Engineer: The target is the U-box domain of Arabidopsis thaliana putative U-box domain-containing protein 53: QPPSHFFCPLLKDVMKEPCIAADGYTYDRRAIEEWMENHRTSPVTNSPLQNVNLLPNHTLYAAIVEWRNRNQ

The starting binder is an antibody Fv, numbered sequentially along each chain: VH: QVQLVQSGAEVKKPGSSVKVSCKASGGLSSIYRYSWVRQAPGQGLEYLGYIIPLARHINYNEKFKGRVTITADKSTSTAYMELSSLRSEDTAVYYCARFNILPASADYDVDVWGQGTMVTVSS VL: DVVMTQSPLSLPVTLGQPASISCRSSQSLLNSFGDNDLNWFQQRPGQSPRRLIYKASNRASGVPDRFSGSGSGTDFTLKISRVEAEDVGVYYCMQDLFTPDTFGQGTKLEIK

Folding the sequences together gives this model.
């Protein structure tokens, strides 16, 4: 079983492209991008997002890829 | 108040496929997960997979190894589950269920279930 | 897959008395937000399931306060303080932290 922090809060599945949003939480990029098309609140806290910028979470991405390679 | 209305009972032969529909009276919304769960007679609940319209995300239980296909049609507000290569052990009631994916939502606790669709696989 | 083990599987109870159902998971259900992703469902005879408890201890809307959930990590309990005739049915624990979602075997509650 993958570690629980590999799971996207919106998709409930292991992230393919983890990105950090303004609320400090990491989401799969395509989920949070679509969310922000119609919302300006955190999916986790319901508090306003200060901006719509996304930062790739390279460390988490590497961990997820390593996990996948071990379990293929 | 949303309802999930499923298609009617089906009797199928081994090796064939079945496609069960699940119509959501309030439409398919991106903040919900639409899950498929089955229950063989006298047995417990077993998860098949889900679709989240947000990002059109689909997840399958690997146990079914590509026999299950989950789709959705937003224009008809209907989710579908198709199970192929049917066997007698696939005889079950198939449920669709809706859950809110947002932990901070006021209705996070609300679940909506379809009435179930009996699928009987017999020679 | 996360294995969910319920005990007992059959629970005859005298009307008006308490009932308790145990659920154990093969992995901790404590998520990164500090919540336990453990749910309890009730399935009355001939009906679809409905959720009673989410996040281990929170009652869903419309669920009577005689139902309560407790536990953390791998050990969880559903309690009914005073069983009523309408409580007859099968109770399932379910985890939704890890994919795939997995259910316990079910506990059949009957009035004796």

Where does it sit?

Analyst: Mostly on the target's loops, at F7 to D13 and P43 to N46, and on the helix carrying R30, A31, E34 and W35. VH covers that helix and target L10 and L11, while VL reaches target S4, F7, P9 and Y25. All structures and binding effects here are computed, not measured.

Engineer: Summarise what VH A104G with VH S105A does to binding.

Analyst: Predicted binding is about the same, so the start remains the parent sequence. In CDR-H3, VH A104 rests against target T45 and N46, whereas glycine only grazes P43 and V44. VH 105 makes no steady contact either way. Neither side chain appears essential.

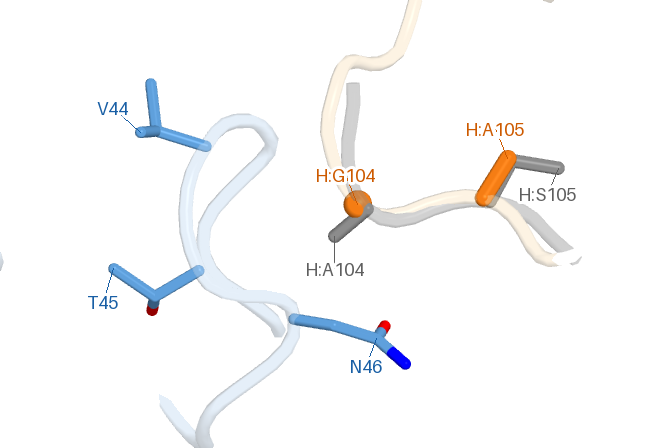
VH A104G and S105A near target V44, T45 and N46, with old side chains gray, new ones orange and target residues blue. These views use one predicted model apiece and draw its polar contacts as dashes; some don't hold up in repeat predictions, and the text doesn't count them.

Engineer: Tell me if VH P53L with VL F33N compromises binding.

Analyst: It doesn't; predicted binding strengthens, and this mutant becomes the parent sequence. VL F33 in CDR-L1 lies against target P9, Y25 and V44, while asparagine only brushes the last two. VH 53 in CDR-H2 hardly reaches target E34 before or after. These contacts don't explain the gain.

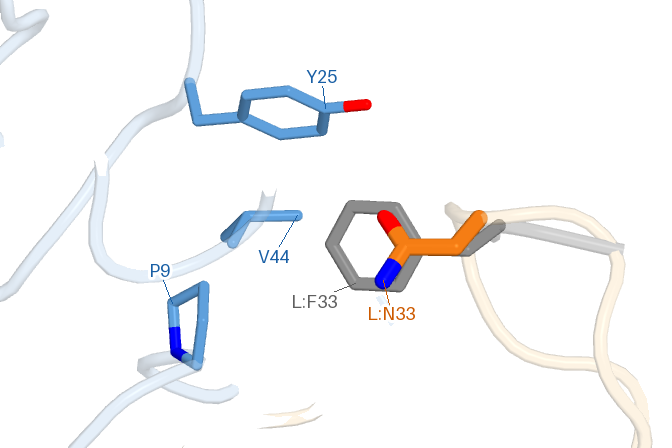
VL F33N beside target P9, Y25 and V44.

Engineer: Do VL N31S, N33I and T99P strengthen or weaken the complex?

Analyst: They strengthen the modelled complex, and all three carry forward. VL I33 covers target P9, Y25 and V44, a patch suited to a nonpolar side chain. In CDR-L3, VL P99 settles against target F7, K12 and D13, which threonine only skims. VL 31 stays peripheral, but backbone hydrogen bonds appear from VL L30 to target S4 and VL D96 to target K12. Better packing plausibly helps, though no edit is isolated.

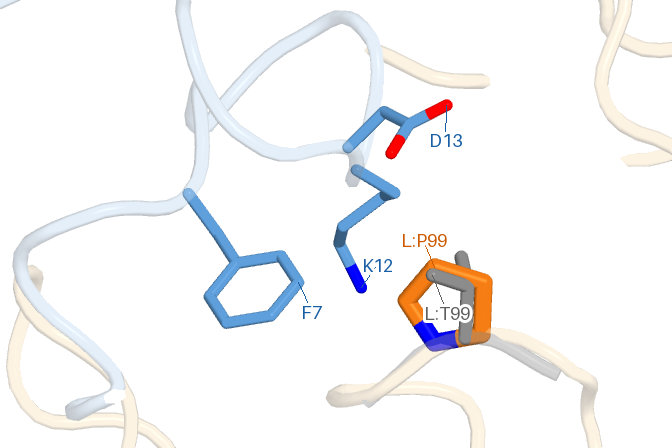
VL T99P beside target F7, K12 and D13.

Engineer: Evaluate the effect of VH I52Y, VH A104H and VL L30Y on affinity.

Analyst: Predicted affinity falls sharply, so the parent sequence stays. VH 52 still meets target L11, and VH H104 adds a hydrogen bond to the backbone of target V44. However, VL 30 loses its bond to target S4, VH Y50 loses its bond to L11, and VH L54 leaves L10 and A31. Three larger rings may unseat their neighbours.

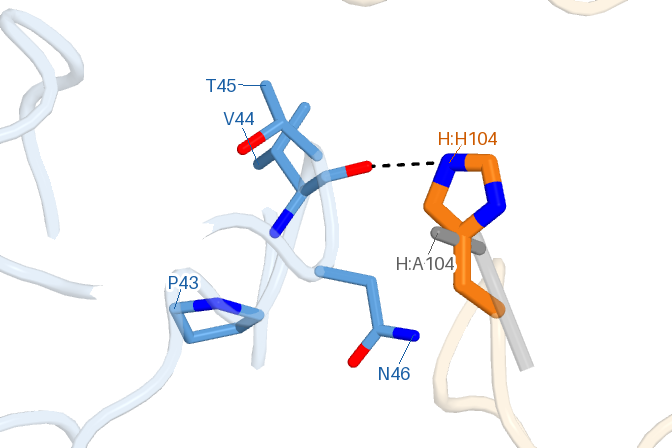
VH A104H beside target P43, V44, T45 and N46.

Engineer: After VH L53Y and VL I33F, does binding go down?

Analyst: Yes, steeply in the prediction, and neither edit is kept. Both positions keep their contacts, but VH L54 loses target W35, VH P103 loses target V44, and VL L30 loses its bond to target S4. The added bulk may act indirectly.

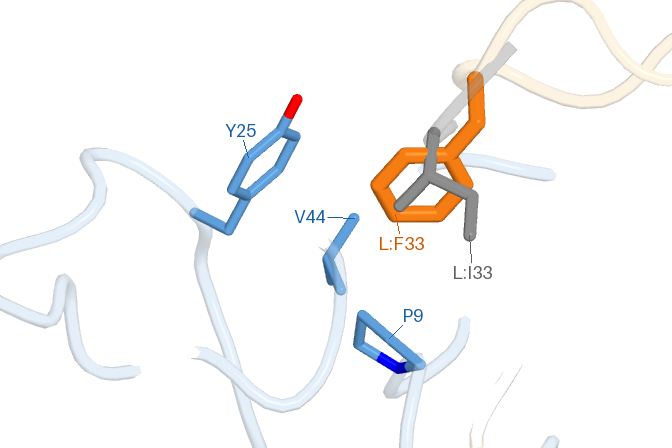
VL I33F beside target P9, Y25 and V44.

Engineer: What is the binding consequence of VH A104G with VL I33F?

Analyst: Reduced binding is predicted, so the parent sequence stands. VH G104 trades packing against target T45 for backbone hydrogen bonds with P43 and V44. VL F33 covers the same patch as isoleucine, yet VL backbone bonds to target S4 and K12 disappear. Since the earlier glycine mutant is neutral, phenylalanine is the likelier cause.

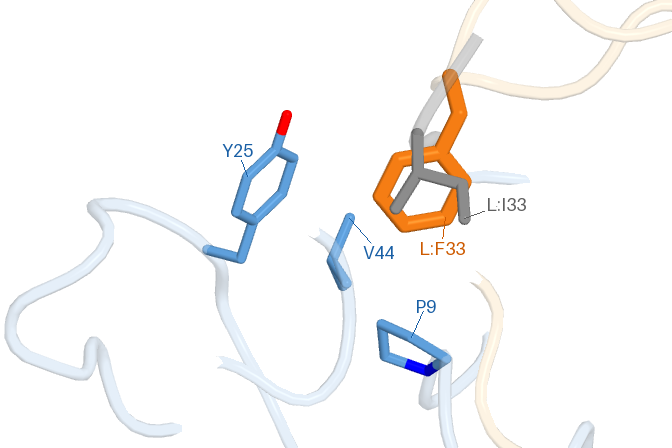
VL I33F with target P9, Y25 and V44.

Engineer: Do VH L54N, VH I101L and VL I33V compromise binding?

Analyst: Yes, predicted binding is badly compromised, and they are dropped. VH L54 in CDR-H2 nestles among target L10, A31, E34 and W35. Asparagine bonds to the backbone there but gives up packing against L10 and W35. VL V33 retains only target Y25, while VH 101 stays marginal. Lost nonpolar contact at either patch could account for this.

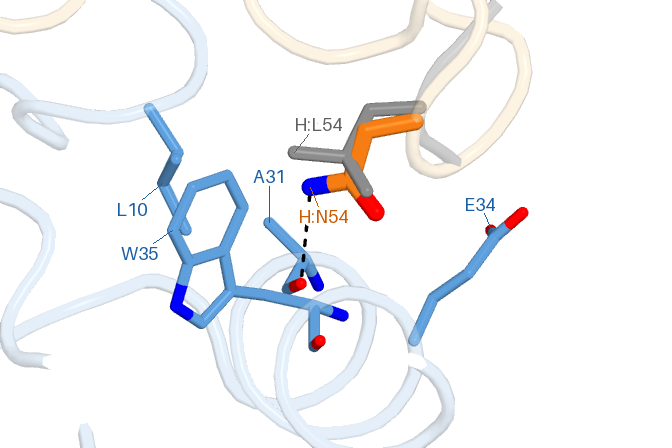
VH L54N among target L10, A31, E34 and W35.

Engineer: Is the complex stronger or weaker with VH I31D and N59R?

Analyst: Weaker in the model, so the parent sequence is unchanged. VH 59 swaps a hydrogen bond to target D13 for a salt bridge, and VH 31 still only grazes target W35. Meanwhile VH L54, L102 and P103 lose contact with target W35, P43 and V44, respectively. The charge pair apparently cannot compensate.

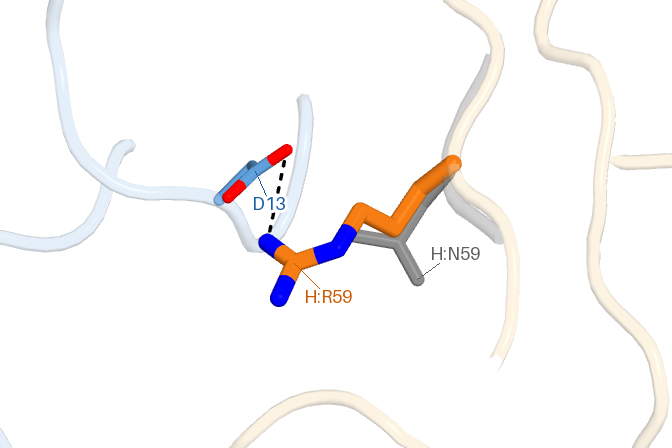
VH N59R beside target D13.

Engineer: How do VH L54A and VL P99T affect affinity?

Analyst: Computed affinity decreases greatly, and neither carries forward. VH A54 keeps only target E34, losing L10, A31 and W35. VL T99 hydrogen-bonds to target D13 but gives up F7 and K12. Again, a new polar bond seems a poor exchange for packing.

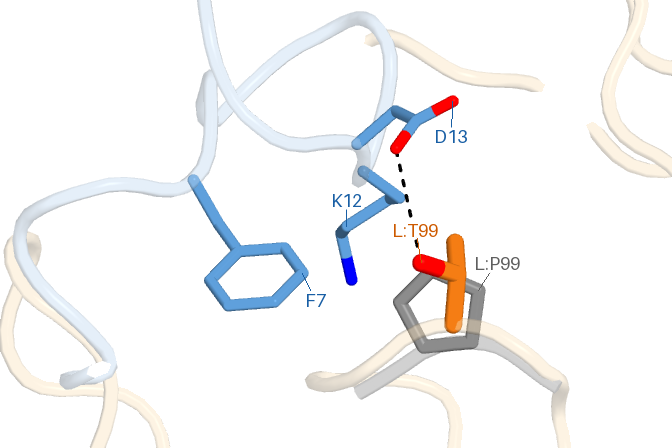
VL P99T beside target F7, K12 and D13.

Engineer: Does binding drop after VH S30N and VL L97V?

Analyst: No, it is predicted to rise slightly, making this the parent sequence. In CDR-H1, VH N30 hydrogen-bonds to target E34, where serine has no lasting contact. VL V97 sits more loosely against target S4 than leucine does, while VL S32 gains a bond to the backbone of target F7. Either new bond may contribute.

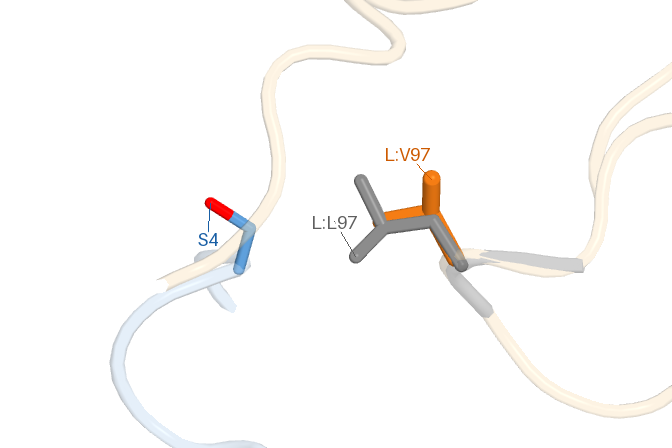
VL L97V beside target S4.

Engineer: Summarise the effect of VL I33F with VL P99T.

Analyst: Predicted binding is reduced, so both are discarded. VL 33 keeps its patch, but VL 99 loses target F7, and both newly gained hydrogen bonds vanish. Every mutant restoring VL F33 so far fares worse, suggesting that the ring fits less well, although it never changes alone.

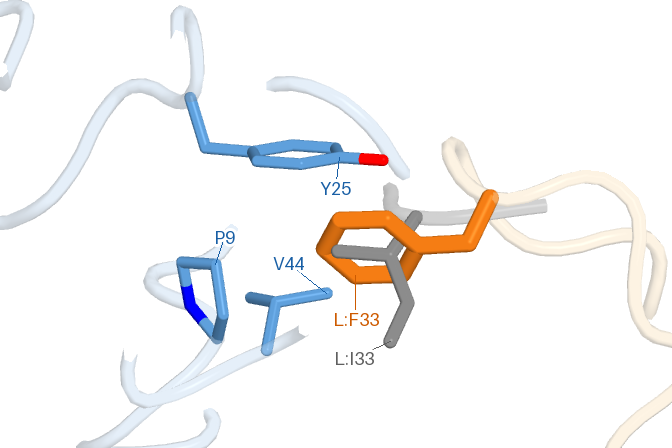
VL I33F near target P9, Y25 and V44.

Engineer: Tell me whether VH R56G with VL S31D compromises binding.

Analyst: No, predicted binding is about level, and the parent sequence stays. VH 56 has no steady contact in either form. VL D31 only skims target S4 and K12, forming no salt bridge, and VL D96 loses its backbone bond to K12. Both edited positions look peripheral.

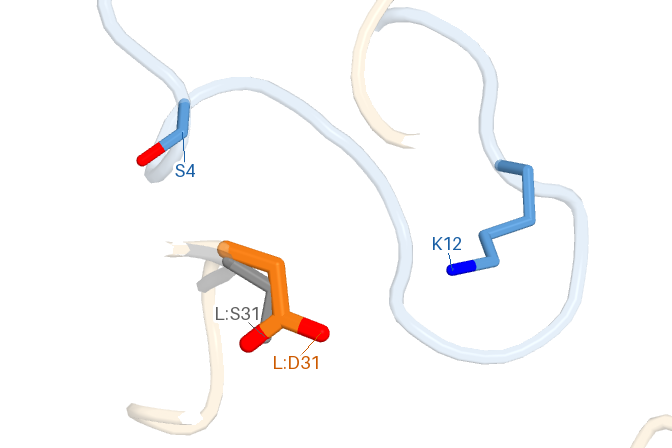
VL S31D near target S4 and K12.

Engineer: Do VH Y50H and VL L30T strengthen or weaken the complex?

Analyst: Neither, by the prediction, and they aren't adopted. VL T30 keeps the bond to target S4, which uses the binder's backbone. VH H50 loses tyrosine's bond to the backbone of target L11, and VH L54 loses target A31 and W35. The contacts don't explain why those losses are tolerated.

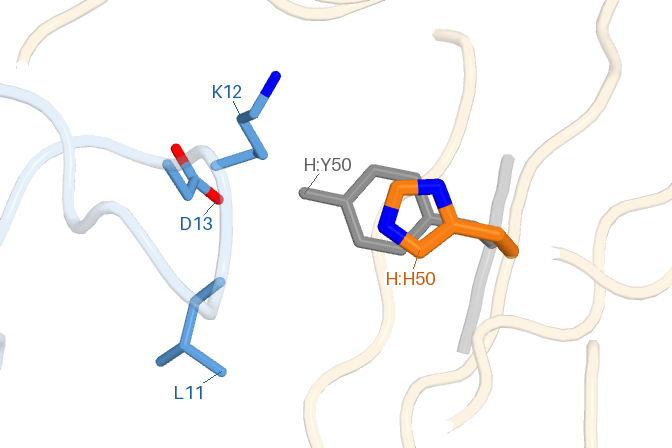
VH Y50H near target L11, K12 and D13.

Engineer: Evaluate affinity with VH A55I and N59H.

Analyst: No discernible change is predicted, so the parent sequence holds. VH I55 exchanges backbone bonds to target R30 and E34 for broader packing across L11, R30, A31 and E34. VH H59 loses the bond to target D13. Gains and losses may cancel.

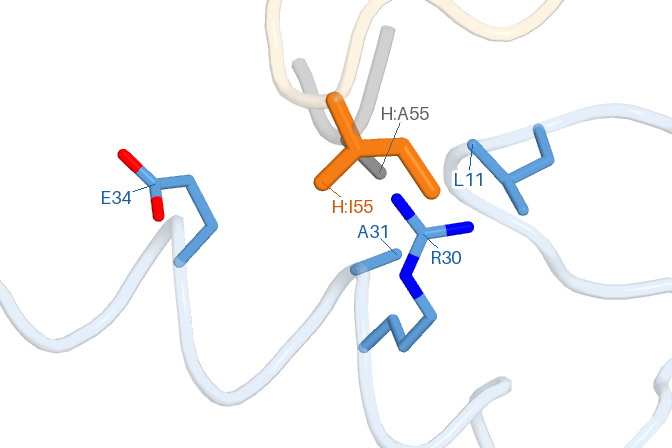
VH A55I among target L11, R30, A31 and E34.

Engineer: With VH A55G, VL S31D and VL F98Y, does binding go down?

Analyst: No, it stays about level in the model, and none is retained. VH G55 keeps the backbone bonds, and VL D31 remains marginal. VL Y98 preserves ring contact with target S4 and F7 and adds a bond to the S4 backbone, perhaps offset by VH L54 and I101 leaving target L10.

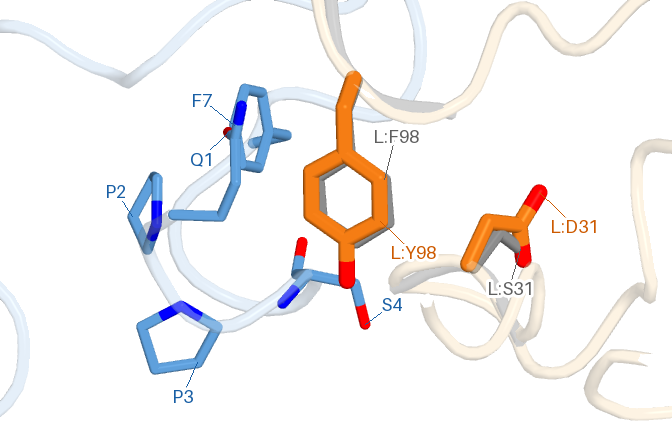
VL F98Y and S31D near target Q1, P2, P3, S4 and F7.

Engineer: Which design ranks best overall?

Analyst: The one carrying VH S30N and P53L with VL N31S, F33I, L97V and T99P. Its interface is confidently modelled, and it is predicted to bind far better than the start: VH: QVQLVQSGAEVKKPGSSVKVSCKASGGLSNIYRYSWVRQAPGQGLEYLGYIILLARHINYNEKFKGRVTITADKSTSTAYMELSSLRSEDTAVYYCARFNILPASADYDVDVWGQGTMVTVSS VL: DVVMTQSPLSLPVTLGQPASISCRSSQSLLSSIGDNDLNWFQQRPGQSPRRLIYKASNRASGVPDRFSGSGSGTDFTLKISRVEAEDVGVYYCMQDVFPPDTFGQGTKLEIK

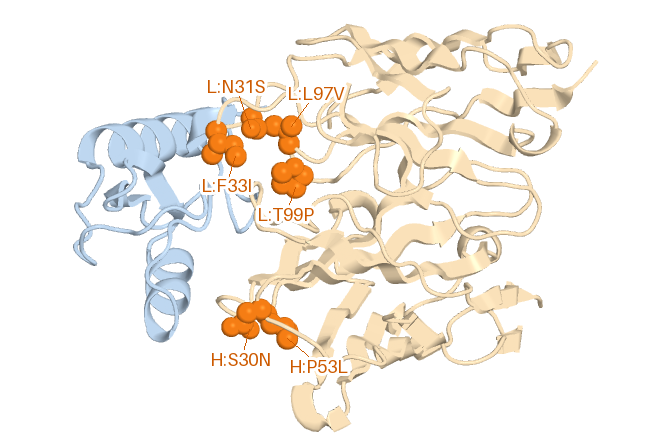
The final complex, with the target pale blue, the binder pale orange and side chains that differ from the start as orange spheres.

Engineer: What does this target want from a binder?

Analyst: The predictions favor fitted nonpolar side chains: leucine at VH 54 against target L10, A31 and W35, isoleucine at VL 33 against P9, Y25 and V44, and proline at VL 99 beside an aromatic VL 98 against F7. Polar contacts surround these, with VH N30 bonding to target E34, VH H57 and N59 to D13, and VL D37 and D96 forming salt bridges with K12.

They disfavor a small or polar VH 54, phenylalanine at VL 33, threonine at VL 99, and several bulky rings introduced together. Because the edits come in groups, these preferences are inferences, but an extra hydrogen bond or salt bridge is not expected to help when surrounding packing is lost.